Q: What chemical problem does this site pose?

A: The target, a bacterial DUF6924 domain-containing protein, presents aromatic and aliphatic side chains interspersed with charges, amides and glycine-bearing loops. A binder has to cover the greasy parts without stranding the polar groups beside them.

Q: The target sequence is: MPVSTLPQTLNSLVLRTDFSDDAAWHAVCAASSAPSPEGFAAGLSFVSELRFAGLTIEEVMALAGSPRRSFVFVVDGVTVRDSEMPILVIDLLREPGRWFRVVPARMWSVENNLSLANMDFANFADNVDPDGTFRGFG

The starting design, a helical 66-residue minibinder, is: MTPEERREYYERLARAAFGEALVRRFREMPPEEAAEEIRELLLLQLPPEAKEGVEDIAEAIVEALR

What kind of evidence is there?

A: Every structure and outcome here is a computed prediction, with no measurement behind it. Each mutant is built on the running best and compared with it.

Q: Do Ala50 to Met and Ile57 to Val, both in the binder's fourth helix, raise, lower or preserve binding?

A: They are predicted to lower it sharply. In the starting design, Ala50 grazes the target's Glu38 and Gly39, and Ile57 rests against Glu38. The mutant has no reliable bound arrangement. Methionine may crowd that loop, or the shorter valine may support it less well, but the effects can't be separated.

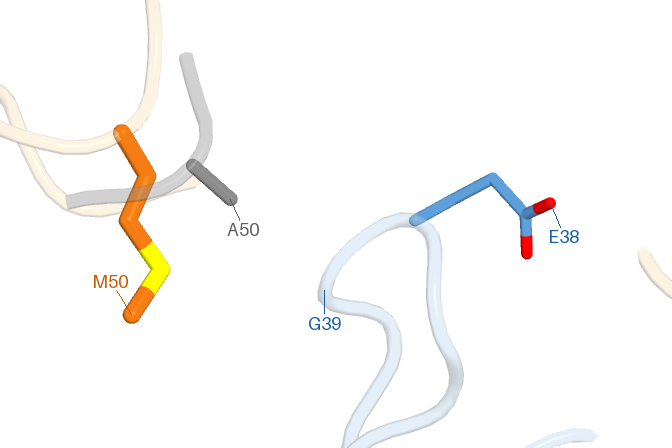
Ala50 to Met near target Glu38 and Gly39, overlaid on the earlier pose, with the old side chain gray, the new one orange and target residues blue. Here and below, any dashes link polar atoms that lie close in one sampled model; the text goes by what most predictions agree on, which may be fewer bonds.

Q: What is the effect of Arg15 to Asn with Phe18 to Ile, in the first helix?

A: Negative, and strongly so in the prediction. Arg15 originally lies against the target's Phe137, while Phe18 brushes its Asn113 and Asn118. No convincing complex emerges after the edits. Losing arginine's reach or the ring's bulk could be responsible.

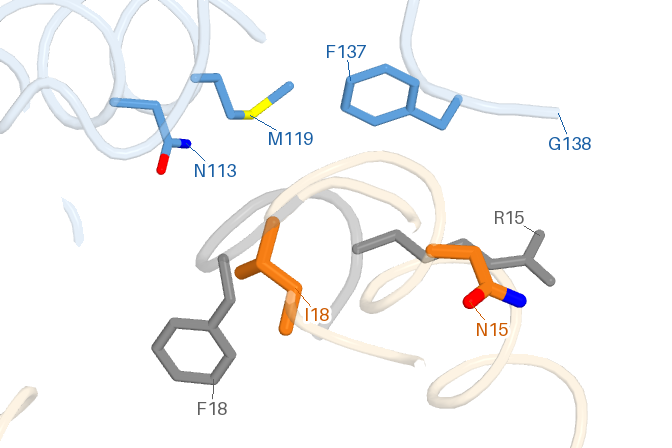
Phe18 to Ile and Arg15 to Asn, overlaid on the earlier pose, with target Asn113, Met119, Phe137 and Gly138.

Q: How does complex formation respond to Arg15 to His with Ala50 to Gly?

A: It is predicted to be heavily disfavoured, again without a trustworthy placement. Histidine may not reproduce arginine's contact with the target's Phe137. Glycine removes the methyl group near its Glu38 and Gly39, and also tends to loosen helices. The starting design remains the running best.

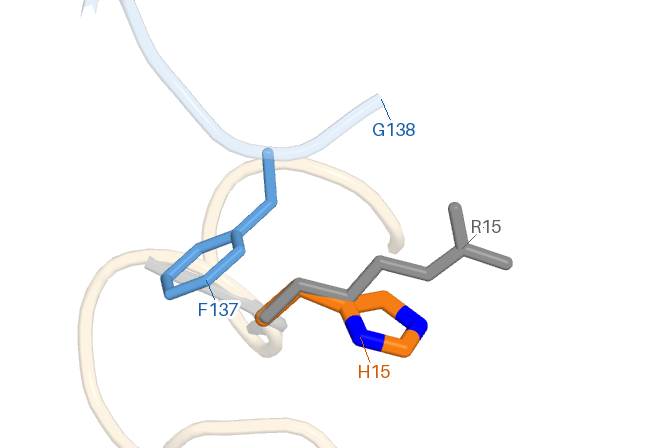
Arg15 to His beside target Phe137 and Gly138.

Q: What are Ala16 to Asp, in the first helix, and Ile57 to Leu likely to do to binding?

A: Likely enhance it. Ala16 already touches the target's Trp108 and hydrogen-bonds through its backbone to Ser109 and Asn113. Aspartate keeps all that, adding a salt bridge to the target's Arg106 and a hydrogen bond to the Phe137 backbone. Leu57 meets Glu38 as isoleucine did, while the binder's Arg15 leaves Phe137. The new polar pairing is a plausible cause, though it isn't isolated. Both edits carry forward.

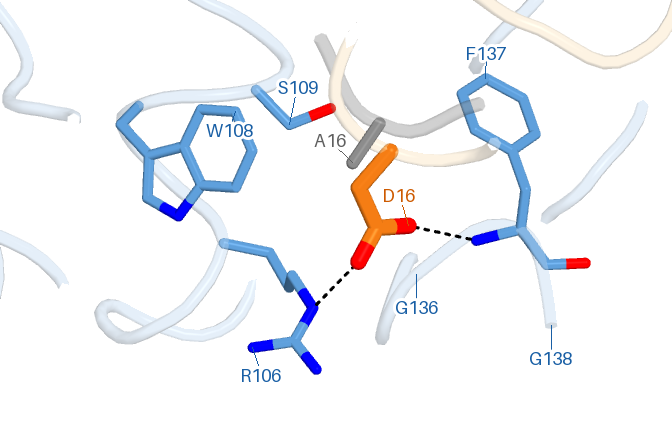
Ala16 to Asp among target Arg106, Trp108, Ser109 and Phe137.

Q: Does binding rise, fall or hold with Arg12 to Ser, in the first helix, and Leu42 to Gln, in the third?

A: It is predicted to fall. Position 12 only skims the target's Gly138 with either residue. Leu42, however, sits against the target's Phe40, which glutamine hardly reaches. Trading a greasy side chain for an amide probably leaves that ring less well covered. A new hydrogen bond from the binder's Arg15 to the Gly138 backbone doesn't make up the loss.

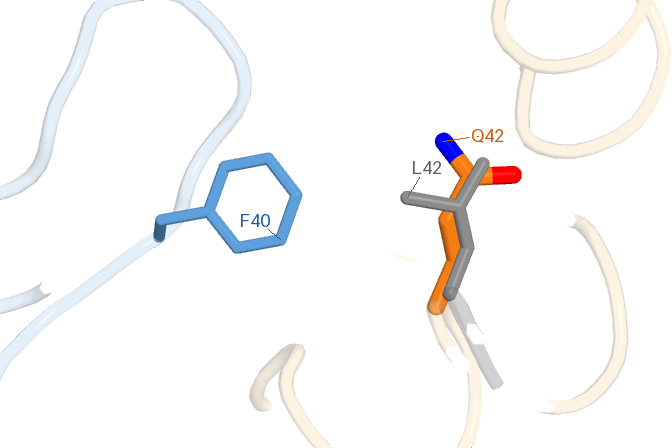
Leu42 to Gln next to target Phe40.

Q: What is the effect of Tyr9 to Ile, in the first helix, with Pro47 to Glu, in the loop after the third?

A: Negative, by prediction. Tyr9 leans on the target's Glu38 and hydrogen-bonds to it. Isoleucine, with no hydroxyl, keeps no lasting contact, and the binder's Leu57 loses Glu38 too. Glu47 improves on proline's faint touch, contacting the target's Gly39 and Ala41 and forming a backbone-to-backbone hydrogen bond with Gly39. The binder's Leu44 also reaches Leu116. Releasing Glu38 seems to outweigh these gains.

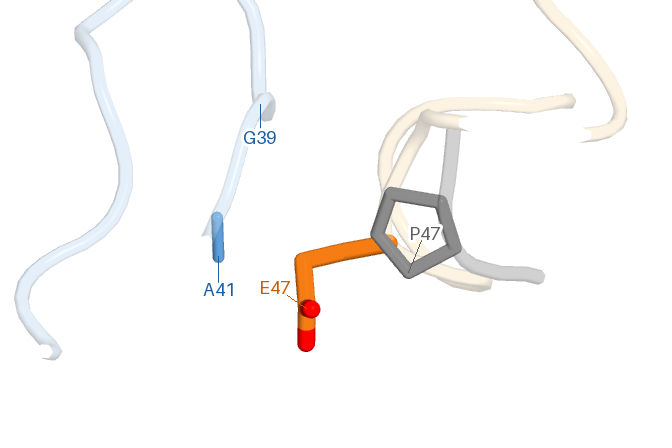
Pro47 to Glu beside target Gly39 and Ala41.

Q: What happens to complex formation with Glu11 to Ala, in the first helix, and Pro47 to Val?

A: It is predicted to be favoured. Position 11 has no persistent target contact before or after. Val47 settles against the target's Gly39 and makes the same backbone hydrogen bond as Glu47 did. Proline lacks a backbone NH, so replacing it plausibly frees a donor, though Ala11 may help indirectly. This becomes the running best.

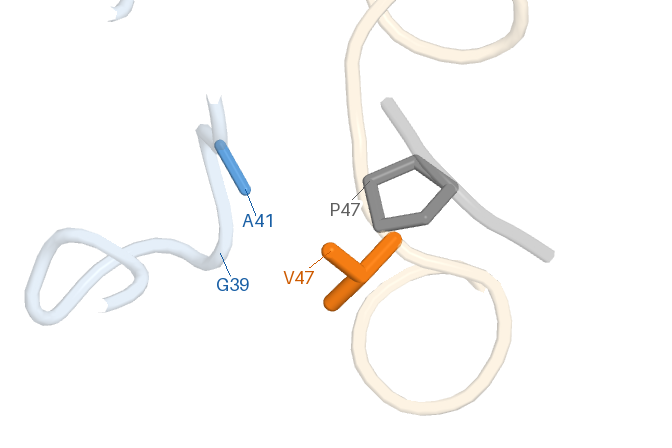
Pro47 to Val beside target Gly39 and Ala41.

Q: What are Gln45 to Arg, in the third helix, and Lys51 to Tyr, in the fourth, likely to do?

A: Likely strengthen binding. Gln45 contacts the target's Phe40 and Leu116. Arginine keeps these, extends to Asn112 and hydrogen-bonds to Asn113, while the binder's Phe18 gains a backbone hydrogen bond to Asn118. A long aliphatic stem with a polar tip appears to suit this mixed patch. Position 51 stays clear of the target, though an indirect contribution is possible. Both edits are kept.

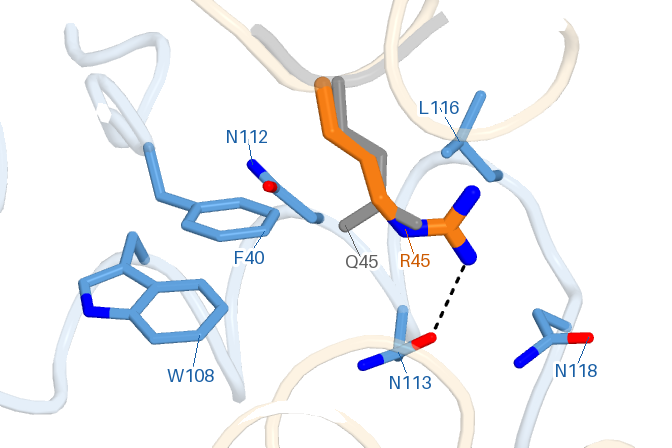
Gln45 to Arg among target Phe40, Asn112, Asn113 and Leu116.

Q: Do Phe18 to His and Arg45 to Tyr raise, lower or preserve binding?

A: They lower predicted binding greatly. The running best has Phe18's backbone bonded to the target's Asn118, and Arg45 spanning Phe40, Asn112, Asn113 and Leu116. The mutant can't be placed with any certainty. A more polar ring at 18 might unsettle the binder, or a rigid one at 45 might fit poorly.

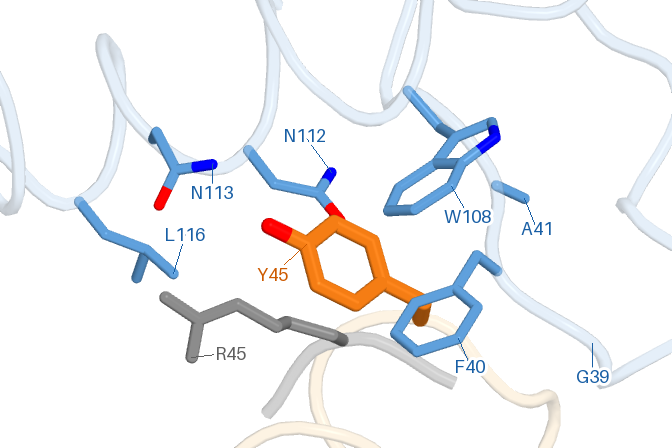
Arg45 to Tyr, overlaid on the earlier pose, with target Phe40, Asn112, Asn113 and Leu116.

Q: What is the effect of Ala50 to Gly with Leu57 to Phe?

A: Negative, by a wide computed margin. Gly50 gives up alanine's light contact with the target's Glu38 and Gly39. Phe57 retains leucine's contact with Glu38 and adds Phe40, so contacts alone explain little. Glycine and a bulky ring together may disturb the fourth helix.

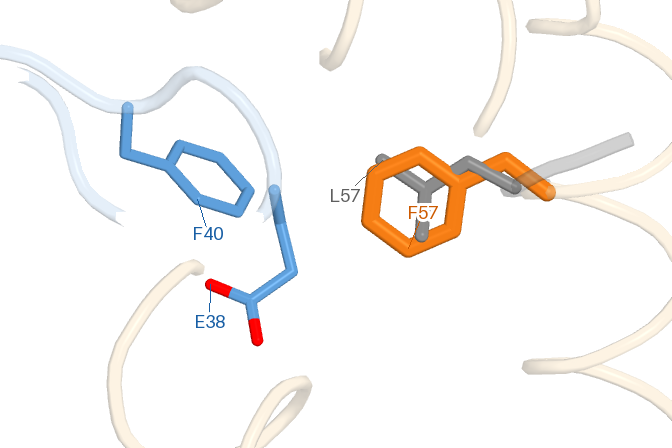
Leu57 to Phe near target Glu38 and Phe40.

Q: How does complex formation fare with Arg45 to His and Leu57 to Tyr?

A: It is predicted to be disfavoured. His45 still touches the target's Phe40, Asn112 and Leu116, but its hydrogen bond goes to Asn112 instead of Asn113, and the binder's Phe18 loses its bond to Asn118. Tyr57 contacts Glu38 just as leucine does. The altered bonding to the asparagines may be the cost, or the extra bulk at 57.

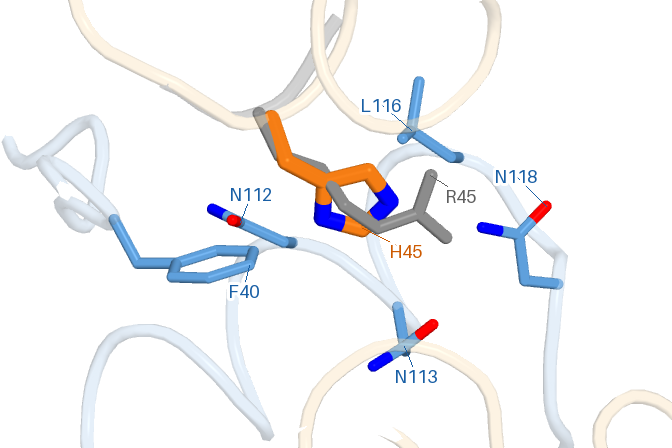
Arg45 to His with target Phe40, Asn112, Asn113 and Leu116.

Q: What are Asp16 to Ala and Arg45 to Met likely to do to binding?

A: Likely diminish it. Ala16 keeps the Trp108 contact and its own backbone bonds, but forfeits the links to the target's Arg106 and Phe137. Met45 covers the same surface as arginine without bonding to Asn113. The binder's Arg15 and Phe18 also lose hydrogen bonds, to Gly138 and Asn118 respectively, although Arg15 now touches Phe137 and the binder's Leu22 touches Asn118. Surface contact apparently doesn't replace this much polar bonding.

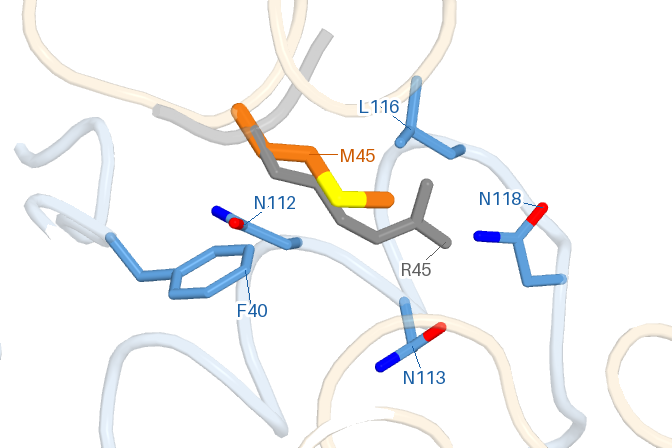
Arg45 to Met with target Phe40, Asn112, Asn113 and Leu116.

Q: Does binding rise, fall or hold with Arg45 to Tyr and Ala50 to Leu?

A: It falls steeply in the prediction. Tyr45 reproduces arginine's contacts, including the hydrogen bond to the target's Asn113, and Leu50 presses on Glu38 and Gly39 where alanine only grazes them. The contacts don't account for the drop. Every replacement at 50 so far, larger or smaller, belongs to a much poorer mutant, which hints that alanine's size fits there.

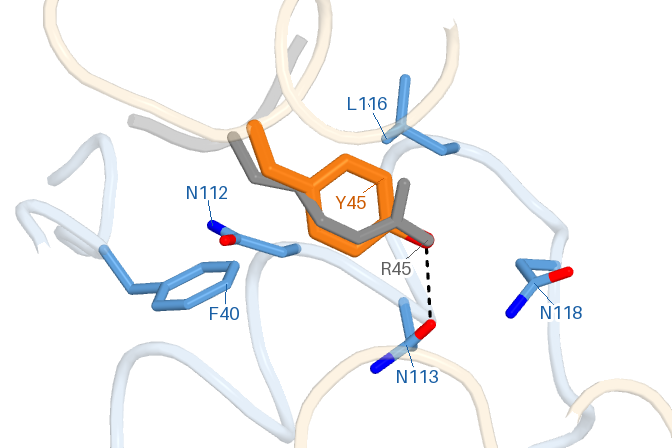
Arg45 to Tyr with target Phe40, Asn112, Asn113 and Leu116.

Q: What is the effect of Arg15 to Ala with Asp16 to Asn?

A: Neutral, as predicted, so the running best stands. Ala15 loses arginine's hydrogen bond to the target's Gly138 backbone and just brushes Phe137. Asn16 gives up the Arg106 salt bridge but keeps the Trp108 contact and the bonds to Ser109, Asn113 and Phe137, and nestles against Gly136 and Phe137. Neither charge seems essential here, which cautions against blaming the earlier setbacks on losing Arg15 alone.

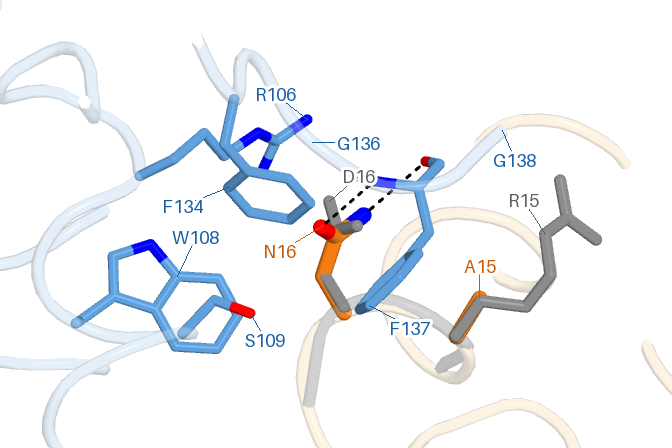
Asp16 to Asn and Arg15 to Ala with target Arg106, Trp108, Gly136, Phe137 and Gly138.

Q: What happens to complex formation with Leu13 to Arg, in the first helix, and Arg45 to Tyr?

A: It is predicted to be disfavoured. Like leucine, Arg13 contacts the target's Glu38, Phe40 and Trp108. It adds a salt bridge to Glu38, but brings positive charge close to the target's Arg106. Tyr45 keeps arginine's contacts and adds a hydrogen bond to Asn118. Repulsion and a charge among aromatic rings may cancel the gains, though tyrosine is also suspect, since every mutant carrying it at 45 does worse.

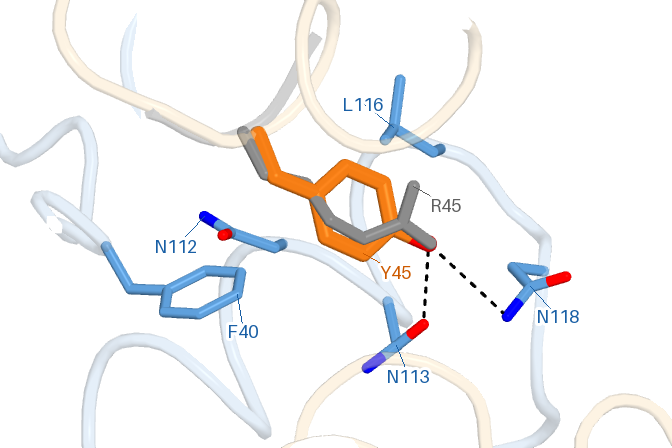
Arg45 to Tyr with target Phe40, Asn113, Leu116 and Asn118.

Q: What are Asp16 to Asn and Leu57 to Tyr likely to do?

A: Likely weaken binding. Asn16 again loses the salt bridge to the target's Arg106 while keeping its hydrogen bonds. Tyr57 stays on Glu38 and adds a bond to its backbone. The binder's Leu22 and Arg45 both reach Asn118, but its Leu13 comes away from Trp108. Since Asn16 is tolerated alongside Ala15, the ring at 57 is the likelier cause, perhaps by shifting how the binder sits.

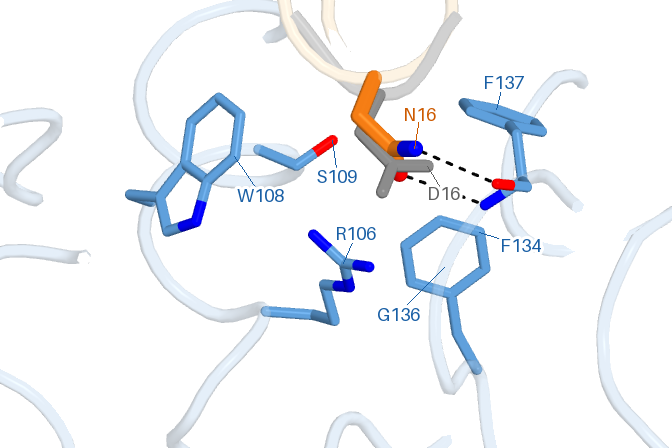
Asp16 to Asn with target Arg106, Trp108, Ser109 and Phe137.

Q: Do Asp16 to Ala and Leu41 to Lys, the latter in the third helix, raise, lower or preserve binding?

A: They are predicted to roughly preserve it, and aren't adopted. Position 41 makes no sustained target contact with either residue. Ala16 drops the links to the target's Arg106 and Phe137 but retains Trp108, Ser109 and Asn113. The binder's Arg15 swaps its Gly138 bond for contact with Phe137, and Leu57 gains Phe40, perhaps compensating. This suggests that Met45 matters more in the earlier Ala16 mutant, and leaves aspartate's own benefit uncertain.

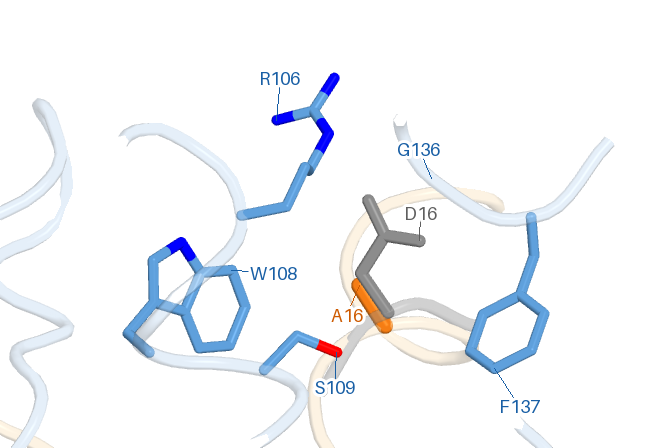
Asp16 to Ala with target Arg106, Trp108, Ser109 and Phe137.

Q: Which design comes out best overall?

A: The one combining Glu11 to Ala, Ala16 to Asp, Gln45 to Arg, Pro47 to Val, Lys51 to Tyr and Ile57 to Leu. It is predicted to bind far better than the start, with a well-defined interface.

Its sequence is: MTPEERREYYARLARDAFGEALVRRFREMPPEEAAEEIRELLLLRLVPEAYEGVEDLAEAIVEALR

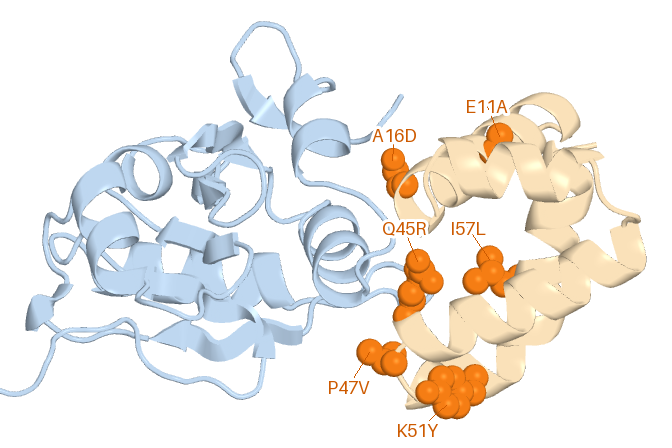
The final complex, with the target pale blue, the binder pale orange and side chains that differ from the start as orange spheres.

Q: What does this target want from a binder?

A: The predictions favor nonpolar cover for the target's Phe40 and Trp108, supplied by the binder's Leu13, Ala17, Leu42 and Leu46. Along the target's Glu38 and Gly39, they favor a hydrogen-bonding Tyr9, a small Ala50, an aliphatic Leu57 and a residue with a free backbone NH at 47, such as valine.

At binder position 45 they favor arginine, long enough to cross Phe40 and Leu116 and polar enough to bond to Asn113. The backbones of Asp16 and Phe18 engage the target's Ser109, Asn113 and Asn118. Aspartate complements Arg106, though asparagine or alanine can be tolerated.

The predictions argue against rings at 45 or 57, resizing 50, replacing Tyr9 or Phe18, and polar side chains at 13 or 42. Because the edits come in pairs, each of these preferences is an inference.